# Mutations in a minibinder against an EthD domain-containing protein

Target, an EthD domain-containing protein from Alphaproteobacteria: MLAFLYPSAPGHVFDVGHWKDVHLPLGLGLTDKHLGIRPRKILLFGPARGGDLQADSAPFAAMAAVVFDDREGAERLATLFEFEEAARRLSADFPNYTAGPPAILISEIKEVTDIDAMIERFYEGEVSKTT

Starting minibinder, 76 residues: MKADYVLVRISVFFEDKKGKKNVLPVKMIVPRTFAKTEEELEKAIALMENSLRRFFESLGFKVKIKNKKEPKKFKS

Backbone model:
């Protein structure tokens, strides 16, 4: 996974509609054109609210997670801005939806899909406490 | 000063209440078409560092942030 962390700024609201309808098609097209890769999935977390559920307390405005089958895809996507066309066109669009350029993280994905089983194990332990 | 973009390597040093120290490395890629002056580049970096600081401080960490700017040229 490659994650884009978008900065927050006072009075600025991350424009999800523009990101989805304009920036993302541009970025995916340039990624395919210059790198020949396609992500499996993209998740956007935003516009973010702080832990007090207020938008103005959020440390980041949004995060976009771009998921690949392996780490190589994520590492290759991280090089997209080394291409002049991609750097120019993508950065020219930043003011339309974000307060500033994102930070980039690369991480493995650790999925937890057995939620019901984990809860069941908790309750099994609670039964022993009630007897 | 003939860079096409700047790779900004940000290191977030954060310390928990028990004094355990950690580092999170992140990077920004700032094209010079977006940040034509050093002042514009520093503004973009400061905005990201403020977000990183606020995030880790909101989790109760003591935070120190350092960056390294690496001027780069596009590949031909």
């Amino acid at each position: 996974m490659l994650a884009f962390l978008y900065p927050s700024a006072p009075g600025h609201v991350f424009d999800v509609g523009h990101w989805k309808d304009v920036h993302l098609p541009l970025g995916l097209g340039l990624t395919d054109k210059h790198l020949g890769i396609r992500p499996r999935k993209i998740l956007l977390f935003g516009p973010a609210r702080g832990g007090d559920l207020q938008a103005d307390s959020a440390p980041f405005a949004a995060m976009a997670a771009v998921v690949f089958d392996d780490r190589e895809g994520a590492e290759r996507l991280a090089t997209l801005f080394e291409f002049e066309e991609a750097a120019r066109r993508l950065s020219a669009d930043f003011p339309n939806y974000t307060a500033g350029p994102p930070a980039i993280l690369i991480s493995e994905i650790k999925e937890v899909t057995d939620i019901d089983a984990m809860i069941e194990r908790f309750y099994e332990g609670e039964v022993s406490k009630t007897t | 000063m003939k860079a096409d973009y700047v790779l900004v390597r940000i290191s977030v040093f954060f310390e928990d209440k028990k004094g355990k120290k950690n580092v999170l490395p992140v990077k920004m890629i700032v094209p010079r078409t977006f940040a034509k002056t050093e002042e514009e580049l520093e503004k973009a970096i400061a905005l990201m560092e403020n977000s990183l600081r606020r995030f880790f401080e909101s989790l109760g960490f003591k935070v120190k942030i350092k960056n390294k700017k690496e001027p780069k040229k596009f590949k031909s």

The binder's second strand pairs with the backbone of target I104, and its first helix lies across target P7, P59, F60 and P101. Binder loops reach the mostly helical target surface from F81 to P95. All structures and binding effects described here are predictions, plausible but unmeasured. Each mutant is compared with its parent, the best design up to that point, and all mutations are in the binder.

## S51M

S51M is computed to be strongly unfavorable. In the parent, this helix serine rests against target P7 and F60 and hydrogen-bonds to the backbone of target S8 and P59. The mutant cannot be placed reliably, probably because methionine lacks the hydroxyl and needs more room.

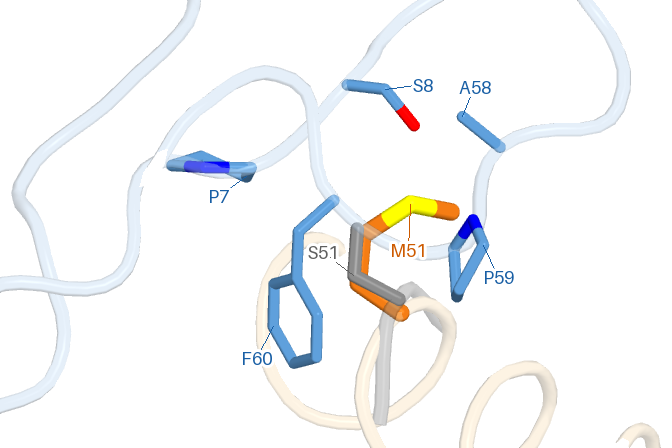
S51M near target P7, S8, P59 and F60, with the old side chain gray, the new one orange and target residues blue. Here and below, any dashes link polar atoms that lie close in one sampled model; the description keeps to bonds found in a majority of the models.

## A44W and M48F

Predicted binding is weaker with A44W and M48F. On the parent's helix, A44 touches target P101, and M48 meets target P7, P102 and A103. Two aromatic rings may crowd this face, but the mutant has no dependable pose and neither mutation is isolated.

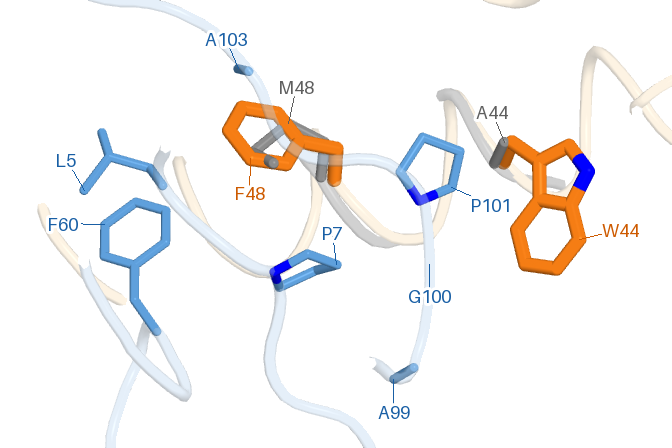
A44W and M48F beside target P7, P101 and A103.

## F34Y and K75H

The calculation favors F34Y with K75H, and this mutant becomes the parent. Binder Y34 keeps its loop against target S91, F94, P95 and P101. Near the binder's C-terminus, H75 gives up a salt bridge to target E82 but gains a backbone hydrogen bond with it and a contact with target F83. Either mutation could supply the gain.

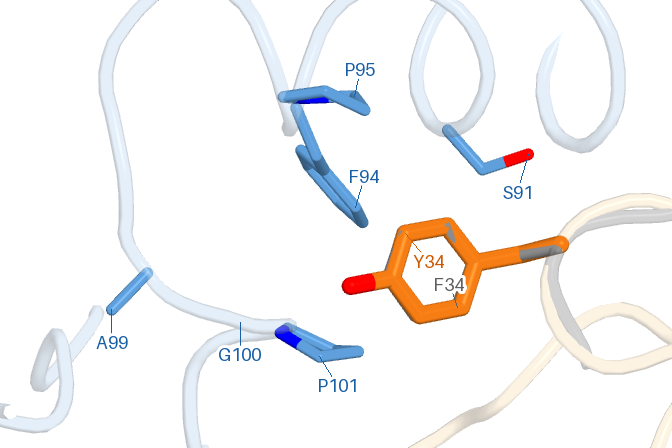
F34Y among target S91, F94, P95 and P101.

## M28F and P31V

M28F with P31V leaves predicted binding about the same, so the parent stays. In the binder's second strand, F28 extends its contact from target P101 to P102 and A103, while V31 keeps proline's partners, target F81, A87 and S91. Losses elsewhere, including binder I29 against target I104, may offset the additions.

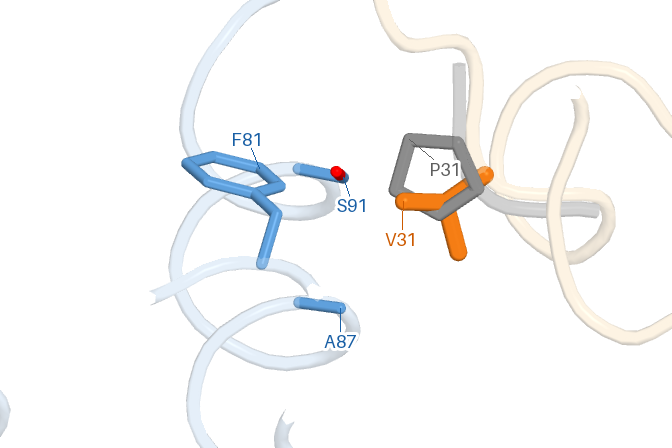
P31V facing target F81, A87 and S91.

## Y34M and F55S

The Y34M and F55S mutant is predicted to bind far more weakly. It removes a loop ring that lies against target F94 and P95 and a helix ring that covers target P59 and F60. No reliable complex emerges. Lost aromatic packing is a likely cause, though each mutation's share is unknown.

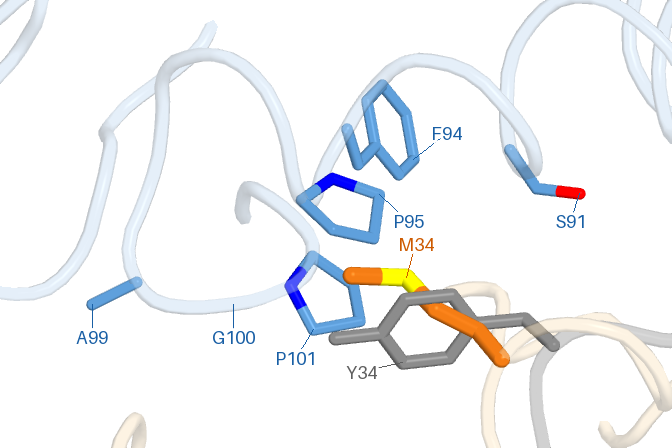
Y34M near target S91, F94, P95 and P101.

## I29P

I29P is computed to be favorable and is carried forward. This strand position still touches target F81 but no longer reaches target I104, while binder H75 gains a hydrogen bond to target E82. Proline may hold the backbone in a suitable shape, although the contacts do not settle the cause.

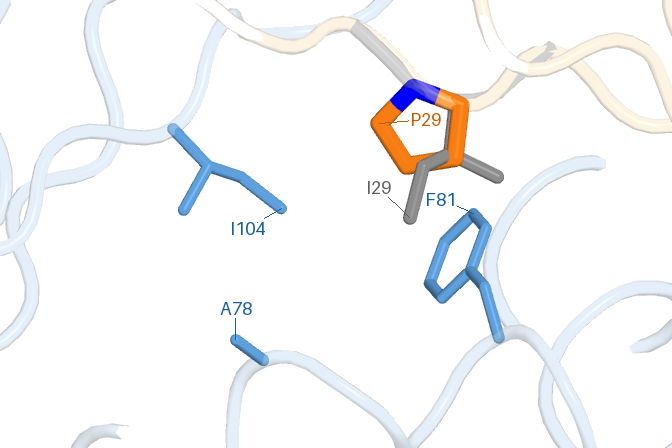
I29P with target A78, F81 and I104.

## M48Y

The calculation strongly disfavors M48Y. The parent's methionine fits against target P7, P102 and A103, whereas the mutant's placement is uncertain. A rigid, bulky ring probably fits poorly at this helix position, consistent with the earlier mutant containing M48F.

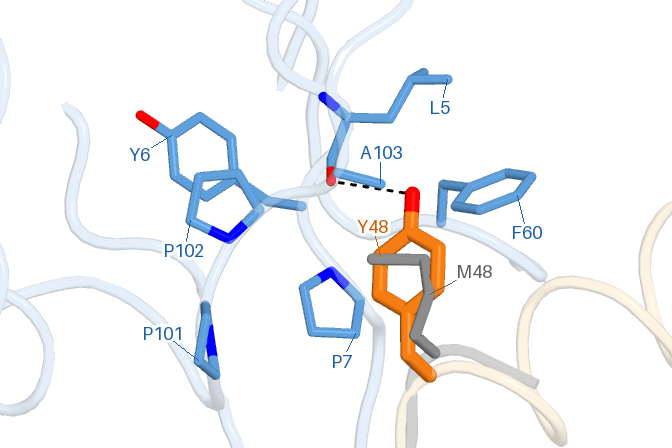
M48Y amid target L5, P7, P102 and A103.

## F74I

Predicted binding is weaker with F74I. This loop residue retains target E82, F83 and E84 as partners but loses target A87, suggesting that the ring's reach matters. Binder M28 also loses target P101, and binder H75 loses target F83. New contacts from binder T33 to target R88 and S91 apparently do not compensate.

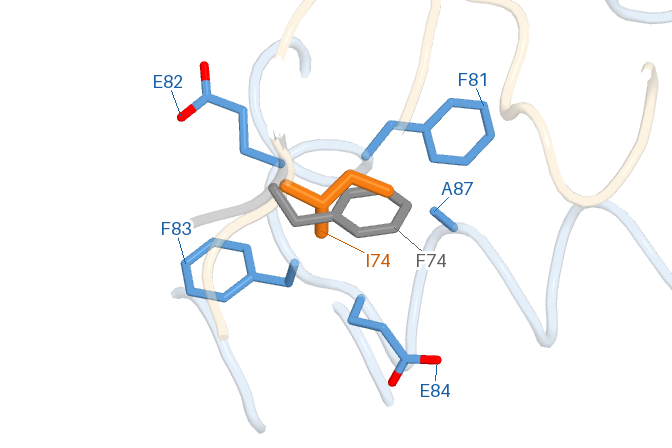
F74I alongside target E82, F83, E84 and A87.

## F74V

F74V is also computed to be unfavorable. Like isoleucine, valine falls short of target A87, with the same changes at binder T33 and M28. Together, these mutants suggest that a small branched side chain cannot replace the broad face of phenylalanine.

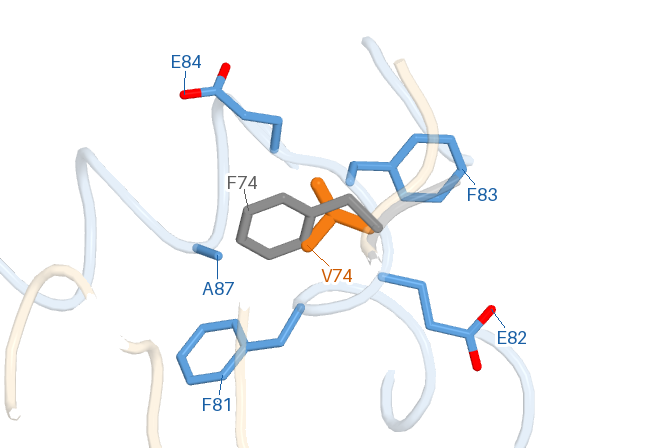
F74V alongside target E82, F83, E84 and A87.

## R54E and F74K

R54E with F74K is disfavored by the calculation. On the binder's helix, E54 still touches target P59 but loses arginine's hydrogen bonds to target S8 and the backbone of target D56, S57 and A58. Glutamate cannot donate to backbone carbonyls. Binder K74 finds no lasting partner, and binder H75 loses its hydrogen bonds to target E82, so both mutations may contribute.

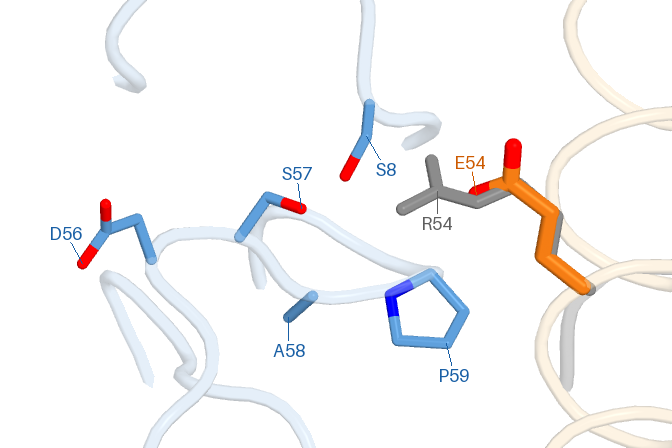
R54E near target S8, D56, S57, A58 and P59.

## P31A

The P31A mutant is predicted to bind more tightly and becomes the parent. At this strand position, alanine touches only target A87, where proline also meets target F81 and S91. Binder Y5 gains target F81, while binder M28 loses target P101. The smaller, less constrained residue may let neighboring parts of the binder settle better.

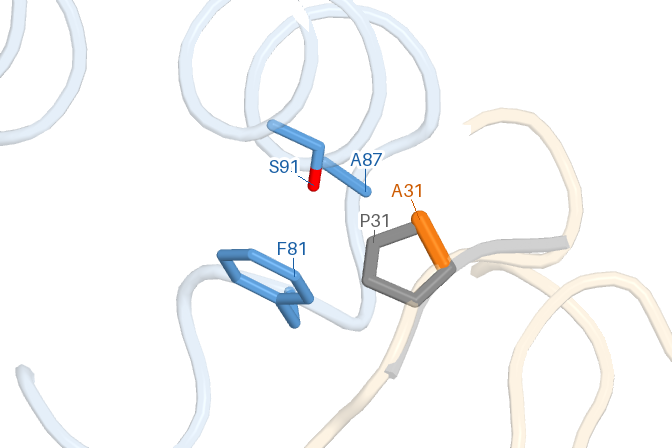
P31A facing target F81, A87 and S91.

## F55L

F55L is computed to be roughly neutral and is not retained. Leucine covers target P59 and F60 as phenylalanine does, and binder M48 now also reaches target F60. This helix position appears to need hydrophobic bulk without requiring a ring.

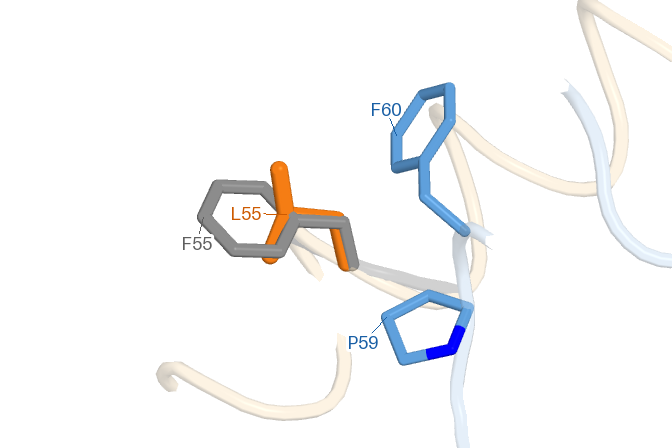
F55L against target P59 and F60.

## L47I and H75K

Predicted binding is essentially unchanged by L47I with H75K, and the parent stays. On the binder's helix, I47 keeps target P7 but loses target A9 and A99. Binder K75 restores the salt bridge to target E82 while preserving the backbone hydrogen bond. The effects may cancel, or both may be small.

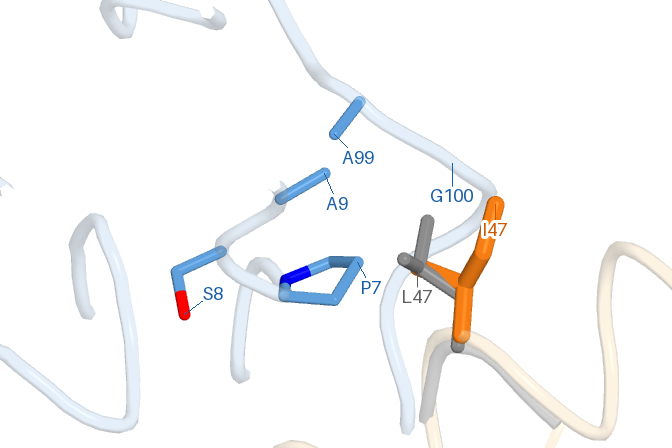
L47I near target P7, A9 and A99.

## V26L and H75R

Predicted binding is stronger with V26L and H75R, and both are carried forward. Binder strand position 26 shifts its contact from target L105 to A103. Binder R75 keeps the backbone hydrogen bond to target E82, adding a salt bridge with it and packing against target F83. The two contributions cannot be separated here.

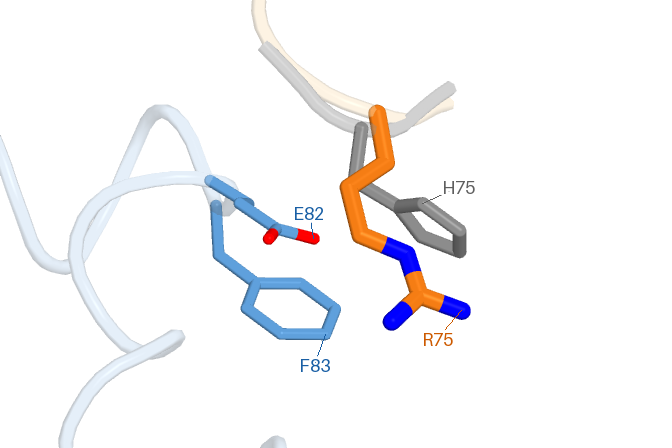
H75R beside target E82 and F83.

## A31P and R75K

The A31P and R75K mutant is predicted to bind more weakly. Binder K75 makes the same kinds of contact as arginine. Binder P31 regains target F81 and S91, while binder Y5 loses target F81. Proline is the likelier cause, since its removal alone is favored in P31A.

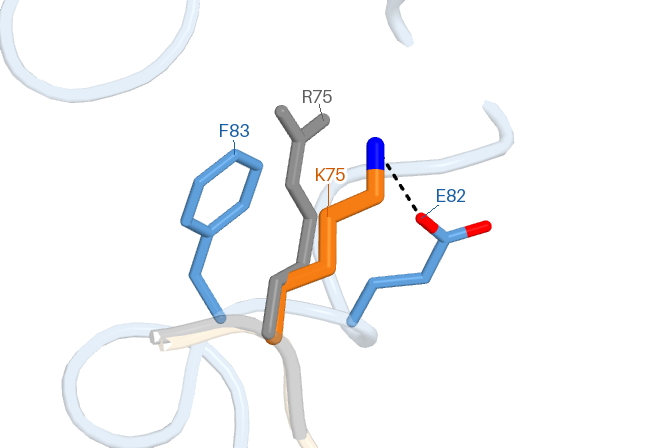
R75K beside target E82 and F83.

## M48Q

M48Q is neither favored nor disfavored by the calculation, so methionine stays. Glutamine still lies against target P7 and A103, trading contact with target P102 for hydrogen bonds to the backbone of target L5 and P101. Its flexible, unbranched shape probably fits where a ring does not, and those bonds may repay the cost of burying an amide.

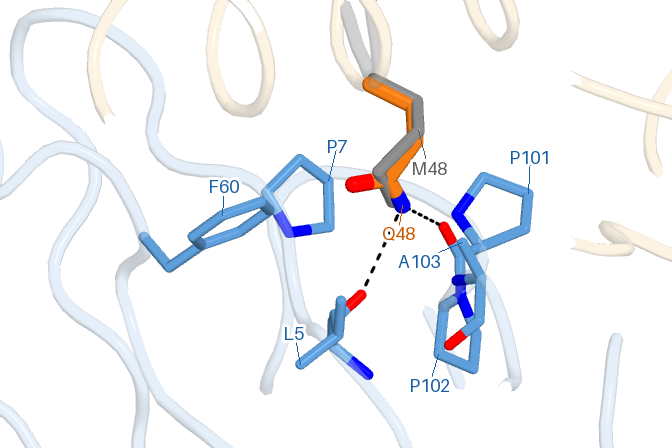
M48Q amid target L5, P7, P101 and A103.

## R75L

R75L makes little difference to predicted binding and is not adopted. Leucine loses the salt bridge but keeps the backbone hydrogen bond with target E82 and the packing against target E82 and F83. Binder R54 also loses its bond to target D56. A positive charge at position 75 thus appears dispensable.

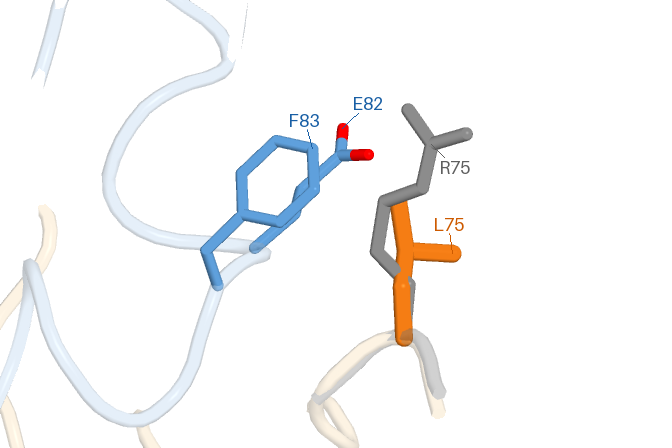
R75L beside target E82 and F83.

## The design with V26L, I29P, P31A, F34Y and K75R

The best design carries these five mutations relative to the start. Its predicted binding is far stronger, and its interface is modelled with confidence.

Final sequence: MKADYVLVRISVFFEDKKGKKNVLPLKMPVARTYAKTEEELEKAIALMENSLRRFFESLGFKVKIKNKKEPKKFRS

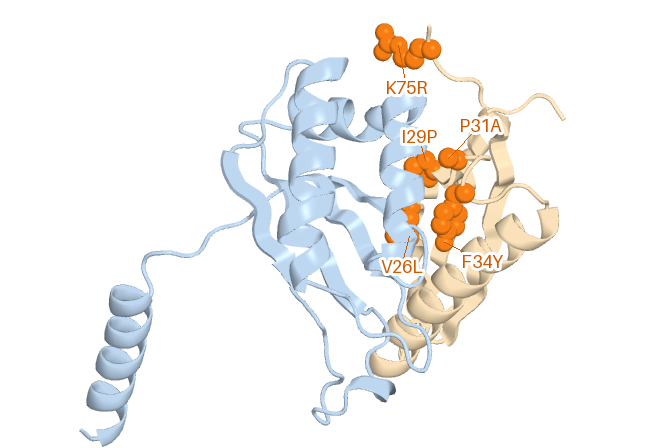
The final complex, with the target pale blue, the binder pale orange and side chains that differ from the start as orange spheres.

## What the predictions favor against this target

On the binder's helix, the predictions favor a small hydrogen-bonding serine at 51, next to the backbone of target S8 and P59. Position 48 accepts flexible methionine or glutamine, and position 55 accepts phenylalanine or leucine over target P59 and F60. Arginine at 54 suits the target backbone from D56 to A58, although it is replaced only in a double mutant.

The binder's second strand pairs with target I104 through the backbone of position 27. Along it, the calculation prefers proline at 29, by target F81, and alanine at 31, by target A87, even though both make fewer contacts than the residues they replace. In the loops, it favors phenylalanine at 74, which reaches target A87. Position 75 bonds to target E82 through its backbone and accepts arginine or leucine. Leucine at 26 and tyrosine at 34 belong to favored pairs, but their individual value is unresolved.

The clearest changes to avoid are methionine at 51, tyrosine at 48 and small branched residues at 74. The predictions also disfavor adding large rings at both 44 and 48, removing the rings at both 34 and 55, and combining glutamate at 54 with lysine at 74.